Shaping an antibody Fv against a nucleotide-binding domain

A lone tryptophan sits on a strand in our site, among charged residues and loops bearing tyrosine, isoleucine and arginine. The target is a nucleotide-binding domain-containing protein from Alphaproteobacteria, possibly just one domain of it. Every structure and every change in binding here comes from computation, not measurement.

Target: MHQPTVLRSLHLQSPTWQNAEHVSRNVQVFAEYCSSQYSITRHRISSGEALPPRGGLWFDVRVNKFQTVPNDCYVRWRITNTGAVAMALNKGCGGFEKPIDAYRRWESLEYRGVHMAEAFIIRKADNRLVGFSDPFYVVIQ

Starting Fv: VH: QVQLVQSGAEVKKPGASVKVSCKASGYTFTDLGSSWVRQAPGQGLEWMGVIQGDGSTKYAQKLQGRVTMTTDTSTSTAYMELRSLRSDDTAVYYCARNDSSGKLVWGQGTTVTVSS VL: DIQMTQSPSSLSASVGDRVTITCRASEDIFLFASWYQQKPGKAPKLLIYAADILETGVPSRFSGSGSGTDFTLTISSLQPEDFATYYCQQDTPDNTFGQGTKLEIK

Computed backbone of the complex, before any changes:
């Protein structure tokens, strides 16, 4: 019996940027588990940690492990949602989304499956990609 | 050391307004949101609301219509304005924010006294 | 609104004692409960979030447990600096606090 596993976006929106002369991969996504985007407290989680479909995540980004994104750059987020329910609702992937709070992005935990968050750092002066992260994996069960 | 510094104590009459400021110092704060909590004398803590870095807000239902929260990102300062003050608004008002490591940091508190 | 009911309202204990404070939510809040310590004239200090996770810098004698509606803060061996008022808080959209538990030195 064939058991399909899908850990990729089915729809990729074309970015509005081109690569800079050097594109860093030293970009790290972090996630904090919260009951809502208005929660006072937050709980750091690891990539790939299994979570129930309750509450949501604040995604944040650092460069060079601990540094904030430079002020001459902006951030875009790509959230890729997988699983039969997300695909049936045409929510399997989004385009590039703006941060909601500083560089951070809130996402509710709604659809079972494996989901990914990716951060893209773009230089404002010439609109060129200067860095992007590995995927941060979210397992909703 | 990172701190949140709030504006000084205020004495107001019923019907007036008060605007409390909360300024972040240090490089560990970004344009993160601010929560506001108050505490009447001898009473427990009461959540008032939150403002996010993009200016979006959520207020406690009992304060809806009387409270406005704003930010000035150029000065790293959050503001809470409470209008139509009543004597039961007498309290210490606290701001709270997460620093860049995720730790919750509190301001020192601002005493607001509402008396005739 | 979700109500958080703490028990007891106050208690007296000696240095070295084990202390337990409970909090009950009026609805299921999963694991989204937090515990705060507050000393007179000072801002609250977060001790525990997500029911059982210690905030950075909080001594390991503090612990939390529970899920759903019933939550517990435990101090395993009281120190002189632990005499304070303790609040639980549900960390769902309305962010309500319990009424507080005053812990006094015996």
């Amino acid at each position: 019996m064939h058991q399909p596993t899908v850990l990729r976006s089915l729809h990729l929106q074309s970015p509005t940027w081109q690569n800079a002369e050097h594109v860093s991969r030293n970009v790290q996504v972090f996630a904090e588990y919260c009951s809502s985007q208005y929660s006072i407290t937050r709980h750091r989680i690891s990539s790939g940690e299994a979570l129930p479909p309750r509450g949501g995540l604040w995604f944040d980004v650092r460069v060079n492990k601990f540094q904030t994104v430079p002020n001459d750059c902006y951030v875009r987020w790509r959230i890729t949602n997988t699983g039969a329910v997300a695909m049936a609702l045409n929510k399997g992937c989004g385009g590039f989304e703006k941060p909601i709070d500083a560089y951070r992005r809130w996402e509710s935990l709604e659809y079972r499956g494996v989901h990914m968050a990716e951060a893209f750092i773009i230089r404002k002066a010439d609109n060129r990609l200067v860095g992007f992260s590995d995927p941060f994996y979210v397992v909703i069960q | 050391q990172v701190q949140l510094v709030q504006s000084g104590a205020e004495v107001k009459k019923p019907g007036a307004s008060v605007k409390v400021s909360c300024k972040a110092s240090g490089y560990t704060f970004t344009d993160l949101g601010s929560s506001w909590v108050r505490q009447a004398p001898g009473q427990g803590l009461e959540w008032m609301g939150v403002i996010q870095g993009d200016g979006s807000t959520k207020y406690a239902q009992k304060l809806q219509g009387r409270v406005t929260m704003t930010t000035d990102t150029s000065t790293s300062t959050a503001y809470m304005e409470l209008r139509s003050l009543r004597s039961d608004d007498t309290a210490v008002y606290y701001c709270a924010r997460n620093d860049s490591s995720g730790k919750l940091v509190w301001g020192q508190g601002t005493t607001v006294t509402v008396s005739s | 609104d979700i109500q958080m009911t703490q028990s007891p309202s106050s208690l007296s204990a000696s240095v070295g004692d084990r202390v337990t404070i409970t909090c009950r939510a009026s609805e299921d809040i999963f694991l989204f409960a937090s515990w705060y310590q507050q000393k007179p004239g000072k801002a609250p200090k977060l001790l525990i979030y997500a029911a059982d996770i210690l905030e950075t810098g909080v001594p390991s004698r503090f612990s939390g447990s529970g899920s759903g509606t019933d939550f517990t803060l435990t101090i395993s061996s009281l120190q002189p600096e632990d005499f304070a008022t303790y609040y639980c808080q549900q960390d769902t959209p309305d962010n309500t606090f319990g009424q507080g538990t005053k812990l006094e030195i015996k």

Numbering runs sequentially along each chain. Binder residues are marked heavy or light; all others are the target's. Each round mutates the reference, the best design so far.

Problem. What do heavy N98S, heavy L104I and light N95M do to binding?

Solution. Nothing notable; predicted binding holds steady. These mutations lie in CDR-H3 and CDR-L3, but neither design can be placed reliably on the target, so there are no contacts to interpret. The starting design remains the reference.

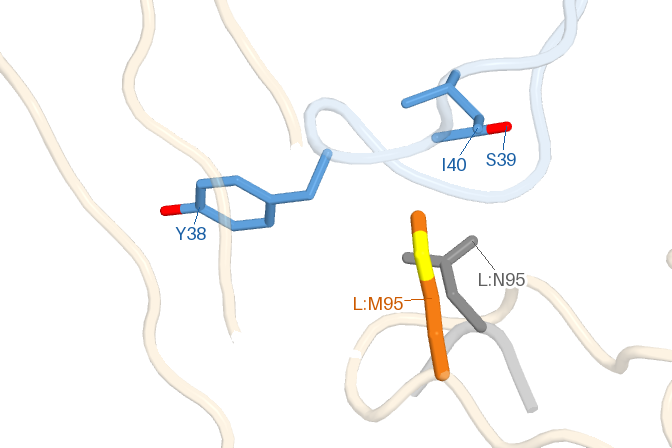
Light N95M with target Tyr38, Ser39 and Ile40; in close-ups, old side chains are gray, new ones orange and target residues blue. Here and below, any dashes link polar atoms that lie close in one sampled model; the text goes by what most predictions agree on, which may be fewer bonds.

Problem. How should heavy G33I with heavy Q52R rank against the reference?

Solution. Far above it in predicted binding. A credible complex emerges. In CDR-H2, heavy Arg52 hydrogen-bonds to Gln37 and lies against Tyr38 and Trp58, as suits a long side chain with a flat, charged tip. Heavy Ile33 in CDR-H1 only grazes Ile40 and nearby residues. Arginine looks the likelier contributor, but neither is tested alone. Both carry forward.

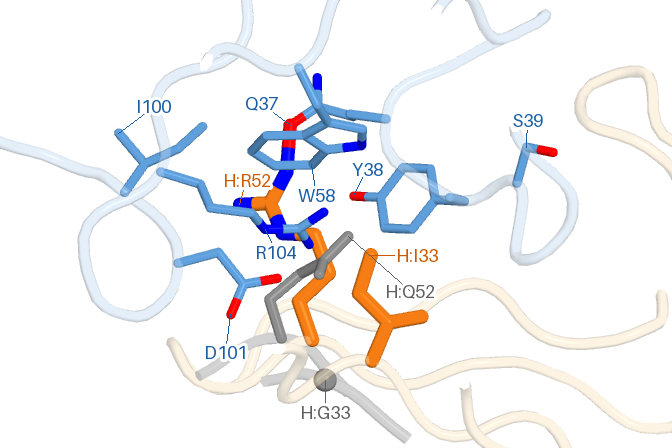
Heavy Q52R and G33I with target Gln37, Tyr38 and Trp58.

Problem. True or false: heavy D31G with heavy S35R would cost the binder some binding.

Solution. True, and the predicted loss is large. No dependable pose remains. In CDR-H1, glycine cannot keep the salt bridge from heavy Asp31 to Arg42, and arginine may be too bulky where heavy Ser35 brushes Ile40. We keep the reference.

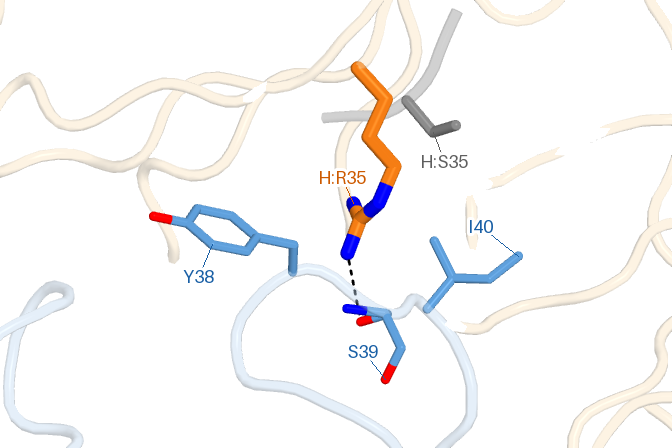
Heavy S35R with target Tyr38, Ser39 and Ile40.

Problem. Would the variant with light F32V and D91T bind less well?

Solution. Yes, far less well by prediction. Its placement becomes uncertain. In the reference, light Phe32 in CDR-L1 covers Tyr33, Cys34 and Ser35, while light Asp91 in CDR-L3 hydrogen-bonds to Ser39 and Thr41. The replacements may lack the reach for this patch, and both are dropped.

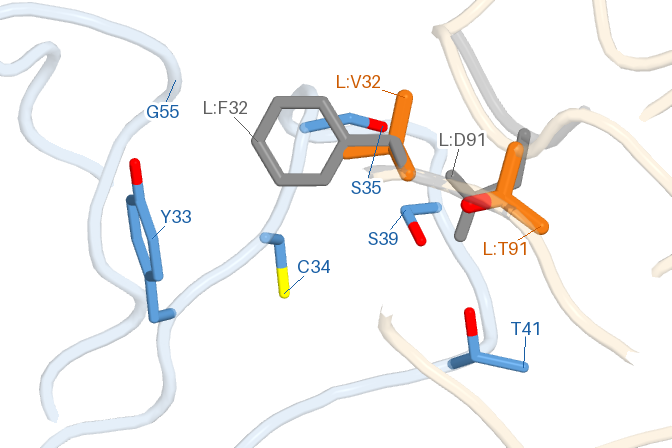
Light D91T and F32V with target Tyr33, Ser35, Ser39 and Thr41.

Problem. Should we consider light F32Y with light S34A a downgrade?

Solution. Yes, a predicted downgrade. Light Tyr32 gains a hydrogen bond to Tyr33 but leaves Cys34, and light Ala34 skims Thr41 just as serine does. Light Asp91 trades its bond to Ser39 for one to the Ile40 backbone. These exchanges do not clearly explain the decline. The reference stays.

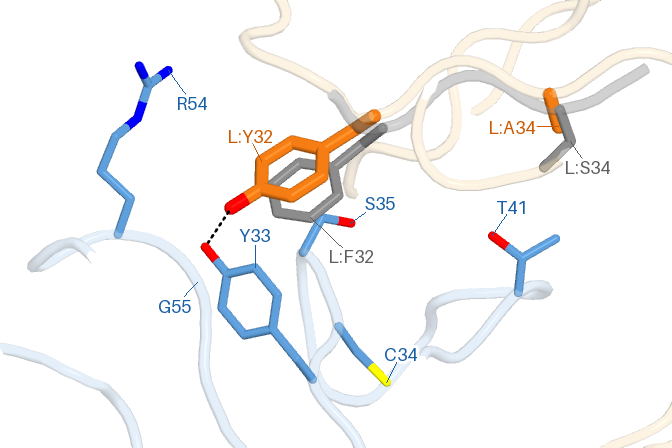
Light F32Y and S34A with target Tyr33, Cys34 and Thr41.

Problem. What do heavy F29Y, G53S and L104I do to binding?

Solution. They strengthen predicted binding. Heavy Gly53 in CDR-H2 hardly reaches Asp101, whereas serine hydrogen-bonds to both Asp101 and Arg104; a hydroxyl can donate to one and accept from the other. Heavy Ile104 keeps leucine's contact with Ile40, heavy Tyr29 makes no lasting contact, and heavy Leu32 settles against Trp58, Asp101 and Arg104. Serine is a plausible cause, though not isolated. This becomes the reference.

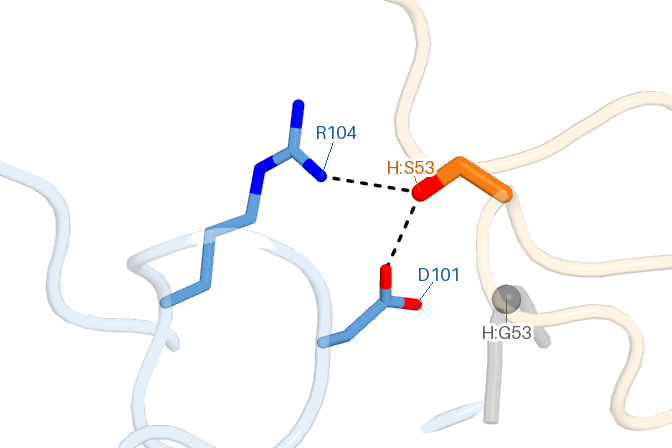
Heavy G53S with target Asp101 and Arg104.

Problem. Where should heavy L32Q and D54A, with light F32L and Y49H, rank?

Solution. Far below the reference in predicted binding. Heavy Gln32 gives up leucine's contacts, including Arg42 and Trp58. Light Leu32 loses Tyr33 and Gly55, and light His49, in the framework, loses His43. Heavy Ala54 removes a like charge beside Asp101 and keeps the backbone hydrogen bond, but any benefit seems swamped by lost packing. None is kept.

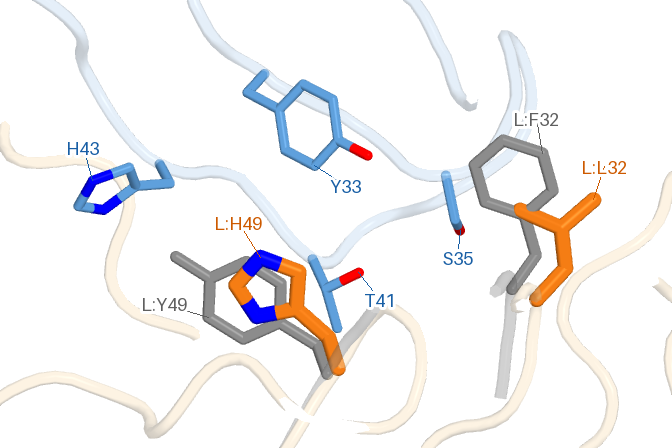
Light F32L and Y49H with target Tyr33, Ser35, Thr41 and His43.

Problem. True or false: heavy D54M, heavy N98I and light F30V would cost some binding.

Solution. True; much of the predicted binding is lost. Heavy Met54 still touches Asp101, but without the backbone hydrogen bond. Heavy Ile98 swaps asparagine's bonds to Arg42 and the Ile40 backbone for nonpolar contact. In CDR-L1, light Val30 keeps Arg54 but misses Pro52, a natural partner for an aromatic ring. The blame cannot be divided, and the reference stands.

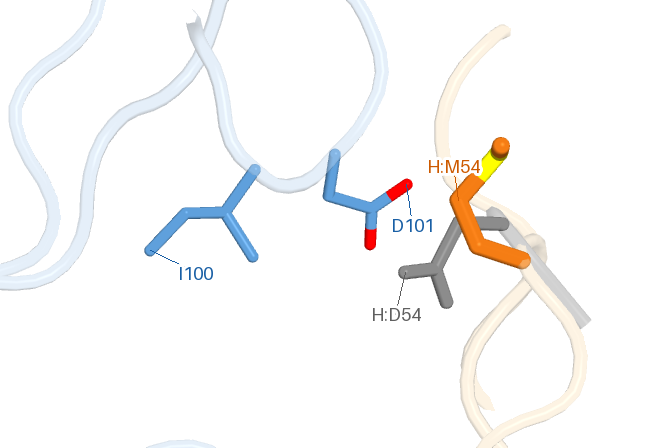
Heavy D54M with target Ile100 and Asp101.

Problem. Would heavy S35R and V50N, with light F30M and P93T, bind less well?

Solution. Yes, the prediction is far weaker. The complex loses its defined pose. In the reference, heavy Val50 rests on Tyr38, light Phe30 meets Pro52 and Arg54, and light Pro93 grazes Ser36. Heavy S35R again accompanies a collapse, suggesting little room beside Ile40, though it never appears alone. We discard the set.

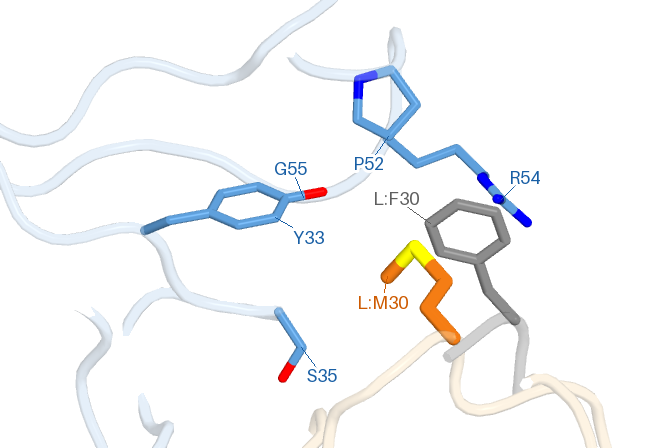
Light F30M with target Pro52 and Arg54.

Problem. We would like to know whether heavy L32R with heavy I33L is a downgrade.

Solution. No, essentially a lateral move in predicted binding. Heavy Arg32 retains packing on Trp58 and forms a salt bridge with Glu32, but brings its charge near Arg42 and Arg104. Attraction and repulsion may cancel. Heavy Leu33 keeps Tyr38 and Ile40 and adds Ser39. The reference is unchanged.

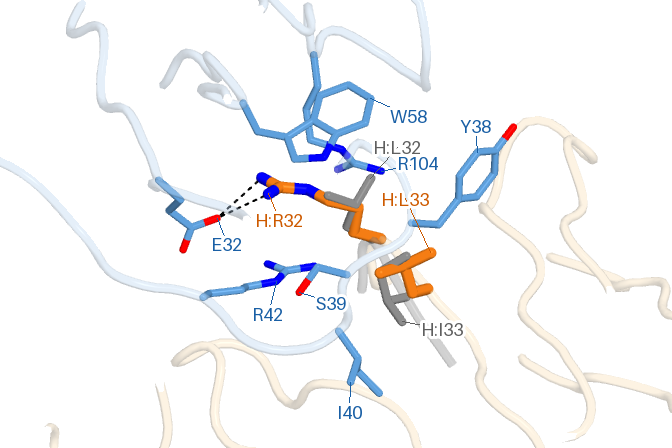
Heavy L32R and I33L with target Glu32, Ile40, Arg42 and Arg104.

Problem. What do heavy L32P, heavy S53I and light D91P do to binding?

Solution. They greatly weaken predicted binding. No trustworthy pose survives. Isoleucine cannot make the side-chain bonds of heavy Ser53 to Asp101 and Arg104. The prolines replace heavy Leu32, against Trp58, and light Asp91, bonded to Ser35, Ser39 and Thr41, and may distort their loops. All are dropped.

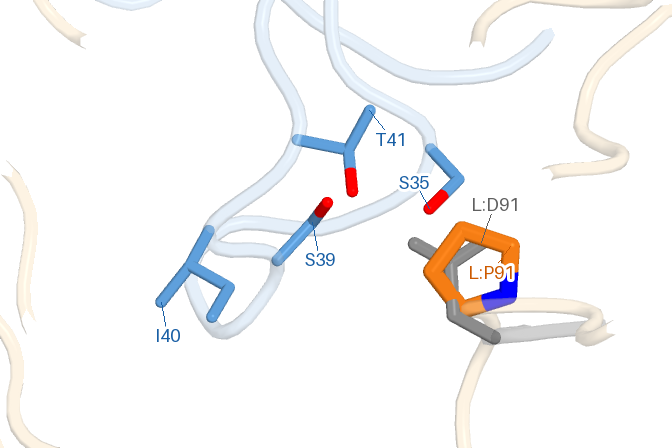
Light D91P with target Ser35, Ser39 and Thr41.

Problem. How should heavy S56K and N98P, with light D91H and P93S, rank?

Solution. Above the reference in predicted binding. Heavy Lys56 lays its long chain on Tyr38, which serine scarcely reaches. Heavy Pro98 fits against Ile40 and Arg42, giving up asparagine's hydrogen bonds. Light His91 keeps the backbone bond to Ser35 and leans on Thr41, while light Ser93 makes no steady contact. Heavy Asp31 gains a salt bridge with Arg104 as heavy Leu32 withdraws. The side-chain bonds of heavy Asn98 and light Asp91 thus appear dispensable here. All four carry forward, sharing the credit.

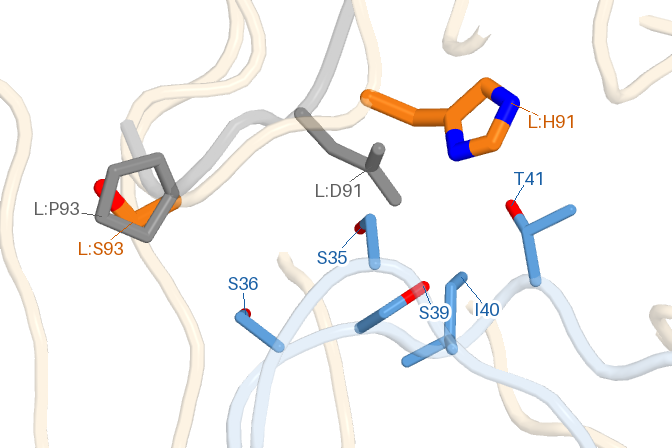
Light D91H and P93S with target Ser35, Ser36 and Thr41.

Problem. True or false: heavy A96T and P98A, with light F32Y and Y49L, would cost some binding.

Solution. True, with a large predicted loss. Heavy Ala98 only brushes Ile40 and Arg42, and heavy Thr96 stays as marginal to Ile40 as alanine. Light Leu49 cannot keep tyrosine's hydrogen bond to His43. Light Tyr32 bonds to Tyr33 and the Gly55 backbone but leaves Arg54, and the heavy Asp31 bridge to Arg104 disappears. The losses presumably outweigh the gains, and the reference holds.

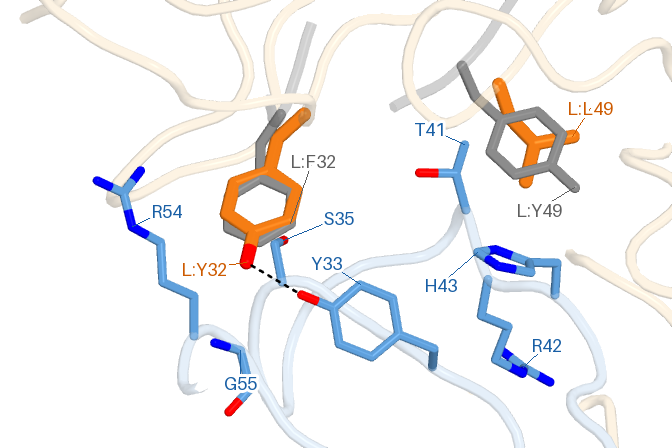
Light F32Y and Y49L with target Tyr33, His43, Arg54 and Gly55.

Problem. Would heavy V50T, heavy S53P and light F32Y bind less well?

Solution. Yes, less well in the model. Heavy Thr50 preserves the Tyr38 contact, but heavy Pro53 merely touches Asp101, losing serine's hydrogen bonds, and heavy Arg52 slips off Trp58. Light Tyr32 again bonds to Tyr33 and Gly55 while leaving Arg54, so added hydrogen bonds do not guarantee a gain. We retain the reference.

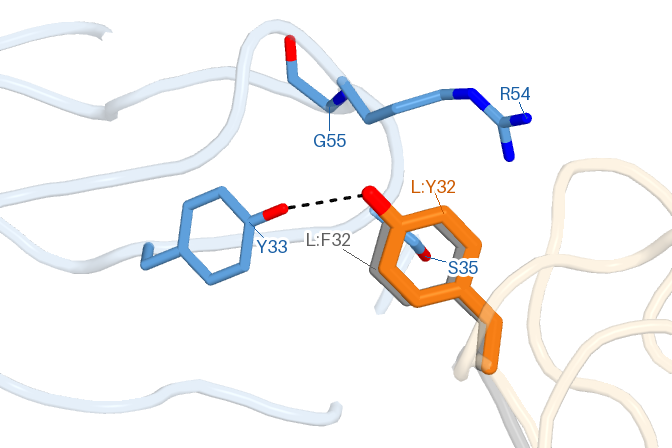
Light F32Y with target Tyr33, Arg54 and Gly55.

Problem. Should heavy Y29F, T30S, D54Y and I104M count as a downgrade?

Solution. Yes, a steep predicted downgrade. The pose becomes unreliable. Heavy Tyr29 in the current reference hydrogen-bonds to Glu32, which phenylalanine's ring cannot do. The other mutations alter heavy Thr30 at Thr68 and Arg104, heavy Asp54 at Asp101, and heavy Ile104 at Ile40. Any could be responsible, and none is adopted.

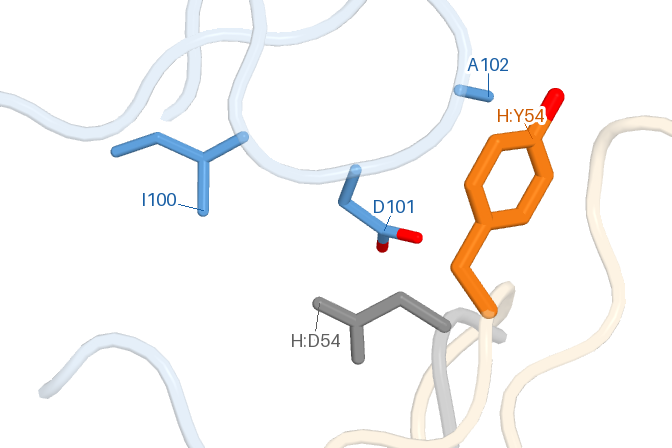
Heavy D54Y with target Ile100, Asp101 and Ala102.

Problem. What do heavy D31N, S100D and G102A, with light F30I, do to binding?

Solution. They weaken predicted binding. Neutral heavy Asn31 escapes the like charges of Glu32 and Asp101 but forfeits the salt bridges to Arg42 and Arg104. Heavy Asp100 loses a backbone bond to Arg44 and forms no salt bridge in exchange. Light Ile30 misses Pro52. New packing of heavy Ala102 on Arg42 apparently cannot compensate, so the reference stays.

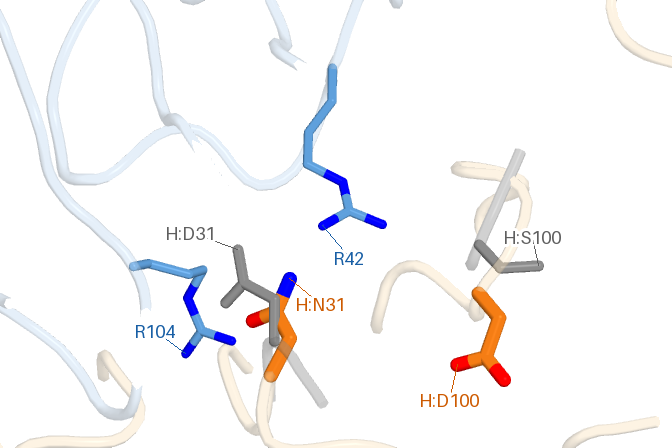
Heavy D31N and S100D with target Arg42 and Arg104.

Problem. How should heavy S35G, R52P and P98H, with light Y49G, rank?

Solution. Far below the reference in predicted binding. The variant has no convincing pose. It removes heavy Arg52 from Gln37, Tyr38 and Trp58, strips the light Tyr49 ring from Thr41 and His43, and changes heavy Ser35 and Pro98, both against Ile40. Probably too much support goes at once, and the set is rejected.

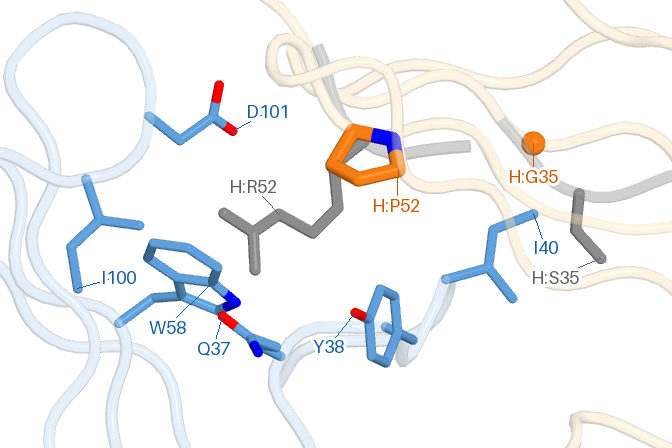
Heavy R52P and S35G with target Gln37, Tyr38, Ile40 and Trp58.

The best design comes from round 12, with a confidently modelled interface and predicted binding far above the start. It carries heavy F29Y, G33I, Q52R, G53S, S56K, N98P and L104I, and light D91H and P93S.

Final Fv: VH: QVQLVQSGAEVKKPGASVKVSCKASGYTYTDLISSWVRQAPGQGLEWMGVIRSDGKTKYAQKLQGRVTMTTDTSTSTAYMELRSLRSDDTAVYYCARPDSSGKIVWGQGTTVTVSS VL: DIQMTQSPSSLSASVGDRVTITCRASEDIFLFASWYQQKPGKAPKLLIYAADILETGVPSRFSGSGSGTDFTLTISSLQPEDFATYYCQQHTSDNTFGQGTKLEIK

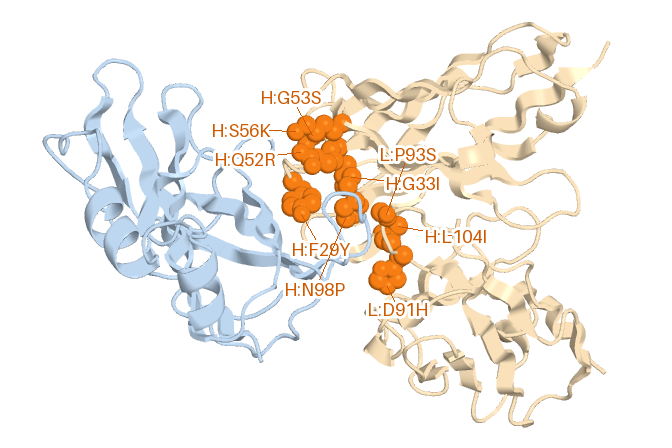
The final complex, with the target pale blue, the binder pale orange and side chains that differ from the start as orange spheres.

What does this target want? The predictions favor close packing around Tyr38 and Ile40: isoleucine or leucine at heavy 33, a small residue at heavy 35, and heavy Val50, Lys56, Pro98 and Ile104. They favor arginine at heavy 52, spanning Gln37, Tyr38 and Trp58. The charged patch suits a small hydroxyl at heavy 53 for Asp101 and Arg104, an acid at heavy 31 for Arg42 and Arg104, and tyrosine at heavy 29 for Glu32. On the light chain, they favor Phe30 on Pro52 and Arg54, Phe32 on Tyr33, Tyr49 at His43, and His91 beside Ser35 and Thr41.

They disfavor arginine at heavy 35, losing the heavy 53 hydroxyl, and replacing the aromatic residues at light 30, 32 and 49, even with tyrosine at light 32. Every variant replacing heavy Asp54 also fares worse, despite its like-charged neighbor Asp101. Since mutations always come in groups, each of these preferences remains an inference.